User: The target is bacterial pyridoxine/pyridoxamine 5'-phosphate oxidase.

Target sequence: MTRPQPFESDPFSSGGSLPETLPDDPWGIFKAWWDLAHTANDGGPVQPNPSAMALATVGDDGSPSCRVVLCRMMDLDAGRIVFFTNRNSTKGKQLDAHPVAAACFHWDALERQIRIEGPITRSPDTESDAYFAQRATISKLGAWASDQSSPVGSRDELLAKYAEVLERFNVGFDVLMGEADGTDIEIPRPPFWGGYRLWARRVELWIGGKGRFHDRAVWTRELDAAGEAFAGGPWRATRLQP

Starting minibinder: MVDLSKFSKREIAILEFMAEAFSYADAKNPDGDLSDFYEEFINSAFEEFVEILREGGLDAAYKYMESLS

This is the structural model for those sequences.
């Protein structure tokens, strides 16, 4: 939604800027922006869906594919972010075959954009298991139900599918109703569900400025493969033209 | 395939909630693992649905479910 251009004495939609001297790496600014976006008020976080990022992947023919995923973890010392997904999905297959991605957070309520580009590795099983274990029971059941394919079939076939998942893991309806203790129910992580780590080779930060002038900077570094991880060299920071 | 005739009406209502919730999530983002994207909504809605089912019975629970779609 576009606002009318205010007169000169009134600030426009944003008055933020990047520091005059850019820091050596992007993570202090990223963390501050992340914390701001997740700041709660009466209506929820200041930025709606602040963990949501558009994720671009590459197909076998070089064509891009893009969808929204949720950034669930980060390790800023290592310079990586993590999301979890069904690895049999289009994005999972493309990431396994072509392990590069780009992510974009569009925080329009804050007039900010963050872009992160680099190589992908699968999360270790321990990371994926730990995250899955903390999910609500209905979410764990939904992950198992998503192993299935086509939406073909009747209503009764769909209900039977969810009943099969409940029976498989011995989840009683009385537990789901809160009428029985479910603390000993164990639903393991599906083998097709897990995390991906995006290792930042390039990070761009964008913020709207006063008078609709914006500020941009990019940090780049070399990444060297180190087993199932990447070791990063020093960052180089560059302020960009808008 | 699991025989649905063995389940009570309350148990069927829970299965129908699961089917509706995950079909809703799938329709909103058709590239795979959609339950994770709508996890917080589904968790909160399920908790409320169960409470209504316990306190208000089947008709109230189905009315609540209909209001979500």
């Amino acid at each position: 939604m576009t606002r009318p251009q205010p007169f000169e004495s009134d600030p426009f939609s944003s008055g933020g800027s990047l520091p005059e001297t850019l820091p050596d790496d992007p993570w202090g600014i990223f963390k501050a922006w992340w914390d701001l976006a997740h700041t709660a008020n009466d209506g929820g976080p200041v930025q709606p869906n602040p963990s949501a990022m558009a994720l671009a992947t590459v197909g076998d023919d070089g064509s891009p594919s893009c969808r929204v995923v949720l950034c669930r973890m980060m390790d800023l010392d290592a310079g990586r972010i993590v999301f979890f997904t069904n690895r049999n999905s289009t994005k999972g297959k493309q990431l396994d075959a072509h392990p590069v991605a780009a992510a974009c957070f569009h925080w329009d309520a804050l007039e900010r954009q963050i872009r992160i580009e680099g190589p992908i590795t699968r999360s270790p099983d321990t990371e994926s298991d730990a995250y899955f274990a903390q999910r609500a029971t209905i979410s764990k059941l939904g992950a198992w139900a998503s192993d299935q394919s086509s939406p073909v079939g009747s209503r009764d076939e769909l209900l039977a599918k969810y009943a099969e998942v409940l029976e498989r893991f011995n989840v009683g309806f009385d537990v789901l109703m809160g009428e029985a203790d479910g603390t000993d129910i164990e639903i393991p992580r599906p083998p097709f569900w897990g995390g991906y780590r995006l290792w930042a080779r390039r990070v761009e930060l964008w913020i709207g400025g006063k008078g609709r002038f914006h500020d941009r900077a990019v940090w780049t570094r070399e990444l060297d493969a180190a087993g199932e991880a990447f070791a990063g060299g020093p960052w180089r920071a560059t302020r960009l033209q808008p | 395939m699991v025989d649905l005739s063995k389940f009570s009406k309350r148990e069927i209502a829970i299965l129908e909630f699961m089917a509706e919730a995950f079909s809703y999530a799938d329709a909103k983002n058709p590239d795979g693992d959609l339950s994770d994207f709508y996890e917080e909504f589904i968790n909160s809605a399920f908790e409320e649905f169960v409470e209504i089912l316990r306190e208000g019975g089947l008709d109230a629970a189905y009315k609540y479910m209909e209001s979500l779609s």

The structures and binding outcomes here are predictions, with no measurements behind them.

The first round mutates the binder from M to L at position 18 and R to K at position 54. What happens?

Model: M18, in helix 1, touches target L141 and Y162, while R54, in helix 2, hydrogen-bonds to target M177's backbone. The pair ranks better and becomes the parent sequence. L18 trades L141 for I138, and K54 keeps the bond while also resting against M177. Closer nonpolar packing may help, though neither mutation can be credited alone.

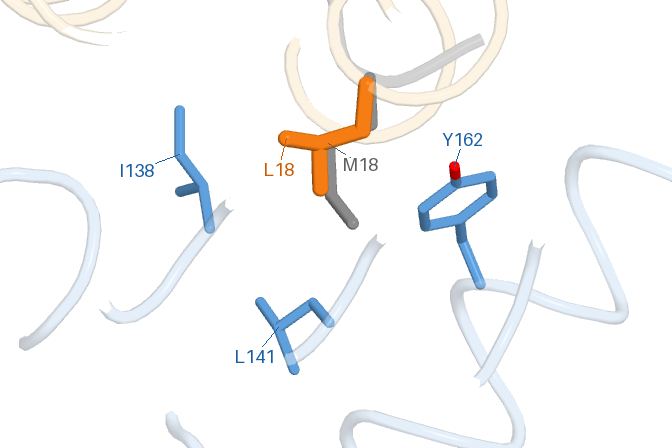
M to L at position 18 (old side chain gray, new orange), with target I138, L141 and Y162 in blue. Throughout, dashed lines are the polar contacts of just the one model drawn; the discussion ignores those that don't recur across predictions.

User: What about Y to D at position 38 and N to Q at position 43?

Model: Both sit in helix 2, where Y38 has no stable target contact and N43 touches target I138. The predicted effect is positive, so both join the parent sequence. D38 still has no partner and Q43 still meets I138, leaving the gain unexplained.

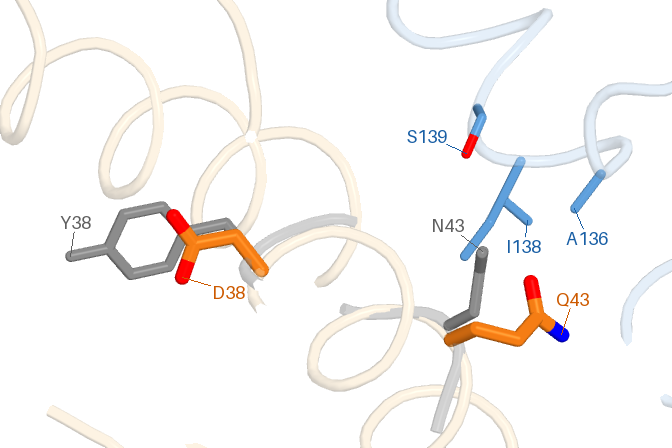
Y to D at position 38 and N to Q at position 43, with target A136, I138 and S139.

User: And D to E at position 31 with D to W at position 36?

Model: Loop residue D31 forms a salt bridge with target R67 and hydrogen-bonds to the backbone of T90 and K91. D36 pairs with target R72. This ranks worse, and the parent sequence stays. E31 keeps R67 but loses the hydrogen bonds, while W36 swaps its salt bridge for target N49, V68 and L70. The added packing probably cannot repay the polar losses.

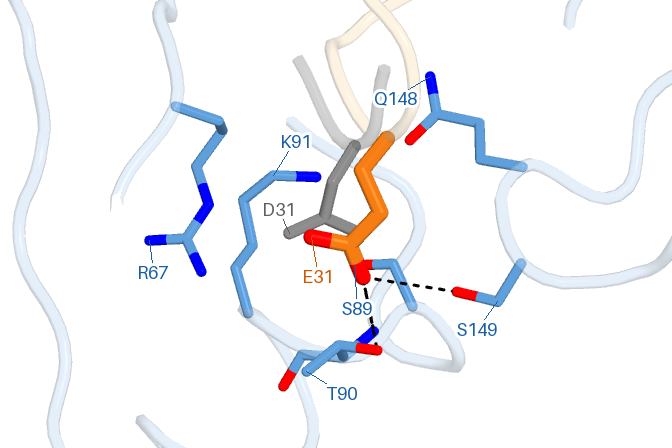
D to E at position 31, with target R67, T90 and K91.

User: How about D to N at position 31 and K to E at position 54?

Model: D31 holds target R67, T90 and K91, and K54 holds target M177. The round is computed to be strongly unfavorable. Neutral N31 shifts to target T85, N86 and S89, and E54 sits near target E179. A lost salt bridge and repulsion between acids may both contribute.

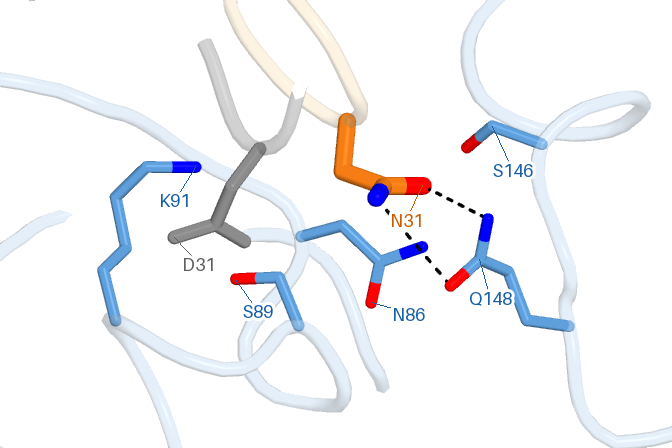
D to N at position 31, with target N86, S89 and K91 and the old binder overlaid on the new pose.

User: What if D to E at position 31 accompanies L to D at position 34?

Model: D31 bonds to target R67, T90 and K91, while its loop neighbor L34 only grazes target L70 and R72. This is expected to be a much weaker binder. E31 hardly reaches R67, and D34 finds no lasting partner. A longer acid plus an extra charge may unseat the loop.

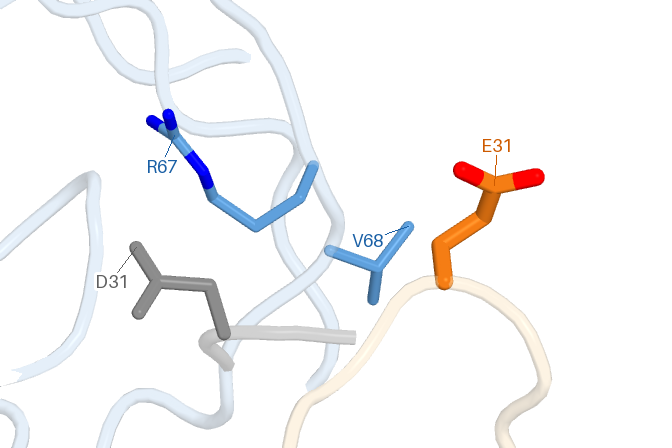
D to E at position 31, with target R67 and V68 and the old binder overlaid on the new pose.

User: What comes of V to I at both positions 2 and 50?

Model: V2, near the N-terminus, touches target A163, E164 and E167, and V50, in helix 2, touches target M177. The ranking is essentially unchanged, so the parent sequence is kept. Both isoleucines retain those partners, suggesting that an extra carbon fits but adds little.

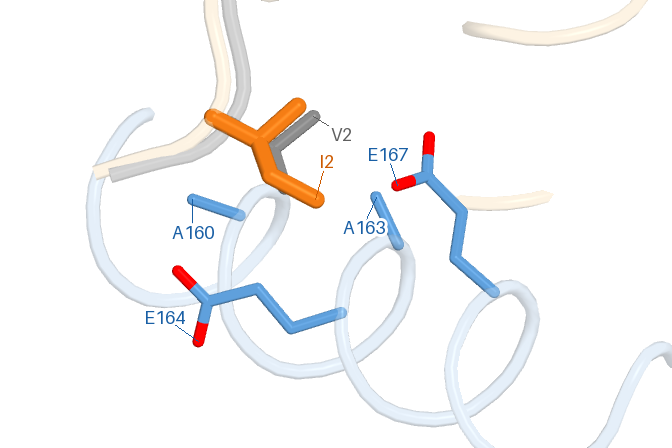
V to I at position 2, with target A163, E164 and E167.

User: And F to H at position 22 with N to S at position 29?

Model: F22, in helix 1, lies against target I138, S139 and G142. Loop residue N29 hydrogen-bonds to target V68's backbone. The pair is predicted to diminish binding. H22 only brushes target G142 and Y162, and S29 loses the bond. Histidine may be too polar for this patch, and serine too short.

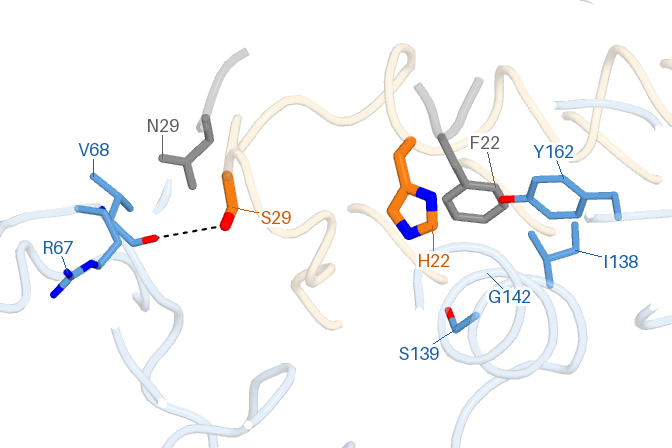
F to H at position 22 and N to S at position 29, with target V68, I138 and G142.

User: How does D to Q at position 31 fare with D to E at position 36?

Model: The aspartates pair with target R67 and R72, respectively. This round ranks far worse. Both replacements make only glancing contacts, although binder E39 picks up R72. Since E36 keeps its charge yet loses its bridge, side-chain length probably matters too.

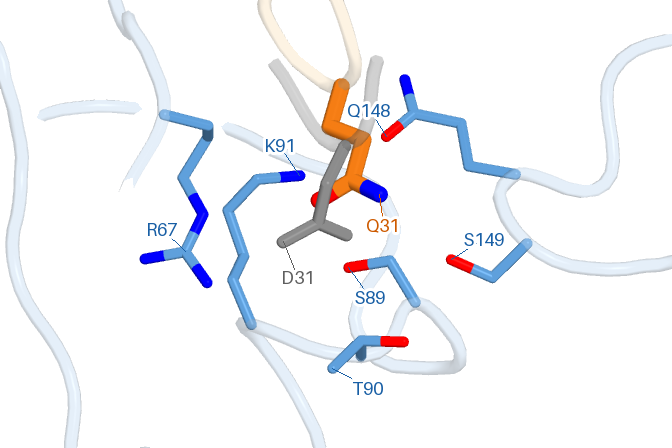
D to Q at position 31, with target R67, T90 and K91.

User: What about N to T at position 29 and K to E at position 54?

Model: N29 and K54 bond to the target backbone at V68 and M177, respectively. The predicted effect is strongly negative. T29 loses steady contact, and E54 gives up its bond and again approaches target E179. Missing hydrogen bonds and charge repulsion are plausible causes.

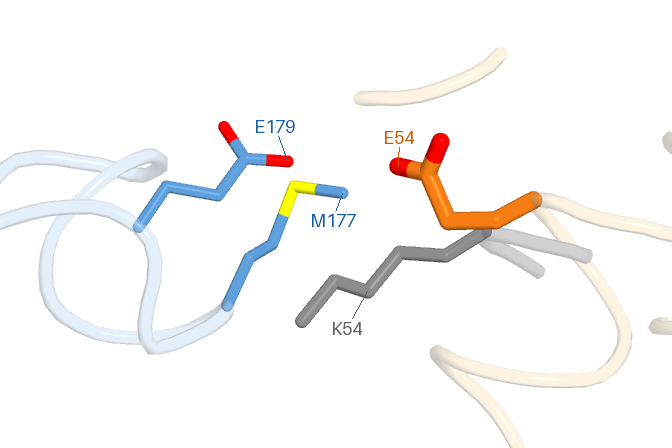
K to E at position 54, with target M177 and E179.

User: And F to A at position 22 with D to S at position 33?

Model: F22 covers target I138, S139 and G142. Loop residue D33 touches target V69, bonds to T85 and the V68 backbone, and pairs with K91. The mutations are predicted to diminish binding sharply. A22 merely skims target Y162, and S33 holds nothing consistently. Shrinking both probably removes a nonpolar anchor and a polar one together.

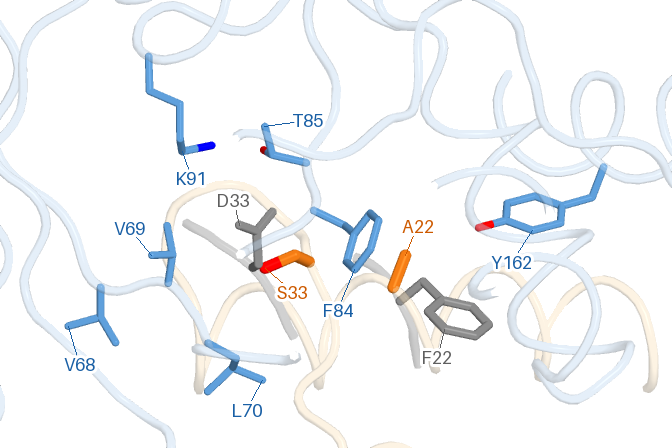
F to A at position 22 and D to S at position 33, with target V68, T85, K91 and Y162.

User: What if D to S at position 33 comes with S to E at position 35?

Model: D33 engages target V68, V69, T85 and K91, whereas S35, in the same loop, grazes target N49 and L70. This is computed to be unfavorable. S33 hydrogen-bonds to K91 and E35 forms a salt bridge with it, which apparently cannot replace the aspartate's wider network.

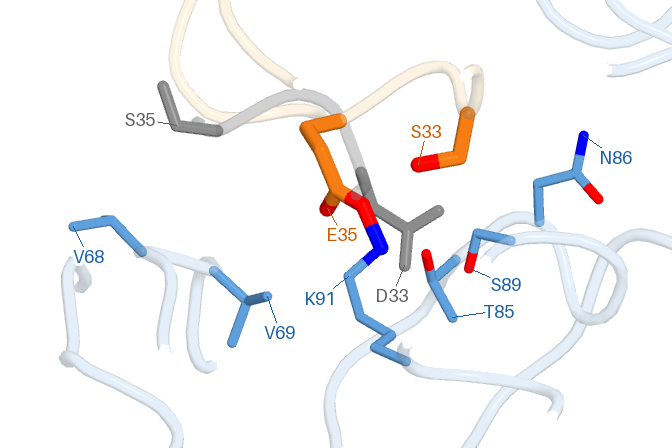
D to S at position 33 and S to E at position 35, with target V68, T85 and K91 and the old binder overlaid on the new pose.

User: How about L to F at position 18 and V to M at position 50?

Model: L18 meets target I138 and Y162, and V50 meets target M177. A much weaker binder is expected. Those contacts survive and F18 adds target L176, but binder F22, D31 and D33 each lose a packing contact. The extra bulk may shift how the binder sits.

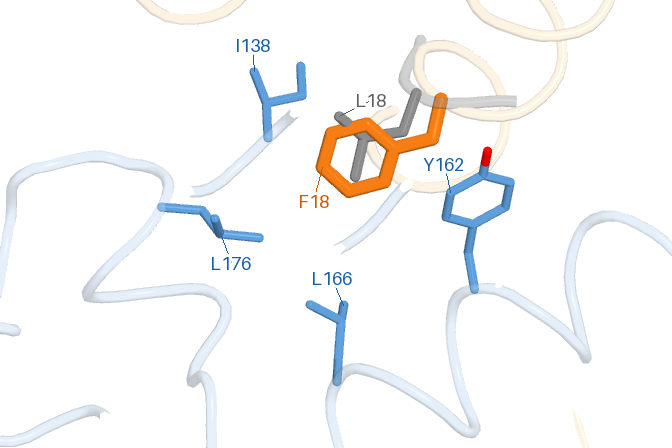
L to F at position 18, with target I138, Y162 and L176.

User: What follows from E to P at position 16 and E to R at position 39?

Model: E16, in helix 1, touches target L159, and E39, in helix 2, pairs with target R135. The design ranks far worse. No reliable bound structure emerges, so its contacts are unknown. Proline may disrupt the helix, and arginine may repel R135.

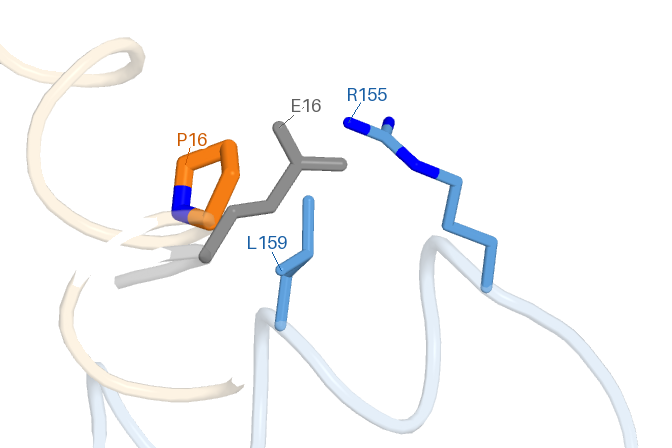
E to P at position 16, with target R155 and L159.

User: And D to L at position 33 with K to H at position 54?

Model: D33 bonds to target V68, T85 and K91, and K54 to target M177. The combination is computed to be highly unfavorable. L33 moves to target F84 and W193, and binder D31 loses target R67. H54 keeps its backbone bond, so the disturbed loop seems the likelier cause.

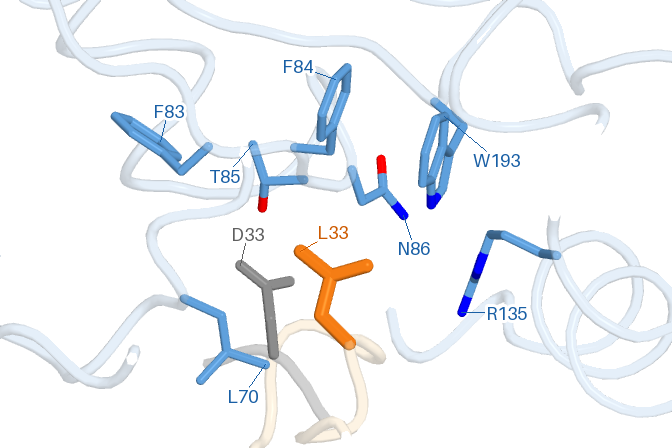
D to L at position 33, with target F84, T85 and W193.

User: What about E to W at position 11 and D to I at position 36?

Model: E11, in helix 1, rests on target F173, and D36 pairs with target R72. The predicted effect is negative. W11 adds target L166, G172 and L176, but I36 cannot form the salt bridge, and binder F7 loses F173. Those losses may outweigh the broader hydrophobic contact.

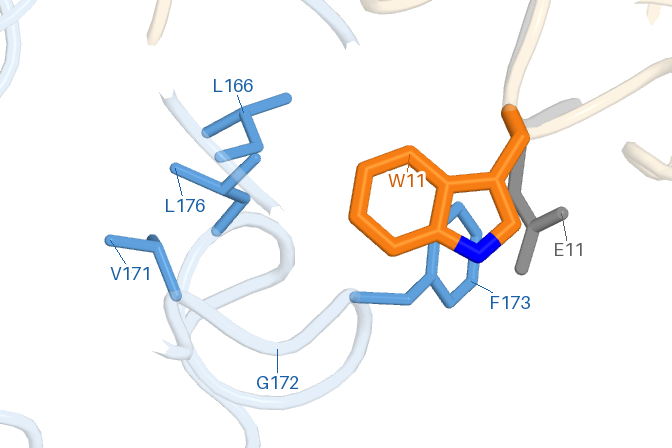
E to W at position 11, with target L166, F173 and L176.

User: How do A to F at position 19 and S to W at position 35 fare?

Model: A19, in helix 1, sits against target L158 and Y162, while S35 lightly touches target N49 and L70. Together the mutations are predicted to diminish binding greatly. F19 adds target R155 and L159, and W35 reaches target I138 and G142 as binder F22 loses I138. The large rings probably displace existing packing.

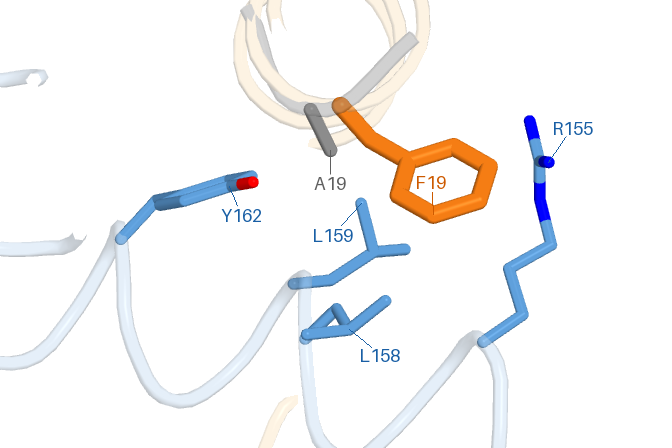
A to F at position 19, with target R155, L158, L159 and Y162.

User: And K to H at position 6 with I to V at position 42?

Model: K6, in the N-terminal loop, pairs with target E167, and I42, in helix 2, grazes target I138. This round ranks much worse. H6 has no stable partner, while V42 still grazes I138. The likely cost is the salt bridge, which a mostly neutral histidine supports poorly.

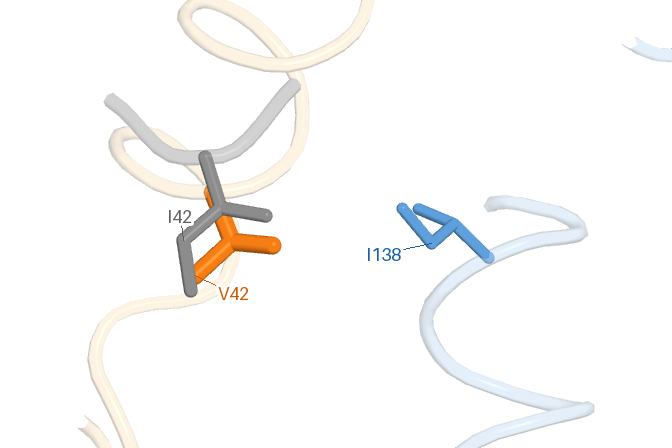
I to V at position 42, with target I138.

User: Which design ranks best overall?

Model: The parent sequence from the second round, carrying L18, D38, Q43 and K54. It is expected to be a stronger binder than the start, and its interface is modelled with confidence.

Final sequence: MVDLSKFSKREIAILEFLAEAFSYADAKNPDGDLSDFDEEFIQSAFEEFVEILKEGGLDAAYKYMESLS

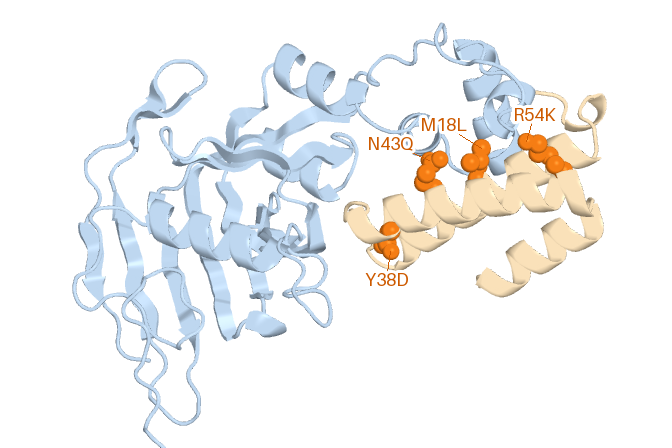
The final complex, with the target pale blue, the binder pale orange and the mutated side chains as orange spheres.

User: What does this target want from a binder?

Model: The predictions favor closely fitted nonpolar side chains along the target's helices: binder L15, L18 and small A19 against Y162, F22 against I138 and G142, and I14, V50 and L53 around M177.

They also favor short acids at binder positions 31, 33 and 36, facing target R67, K91 and R72, with binder N29 bonding to V68 and E39 pairing with R135. Lysines suit binder positions 6 and 54, beside target E167 and M177.

Because mutations come in pairs, individual effects remain inferences. Still, the predictions argue against replacing those aspartates, shrinking F22, or placing large rings at binder positions 18, 19 or 35. They likewise disfavor proline within helix 1, a positive charge facing target R135, and an acid near target E179.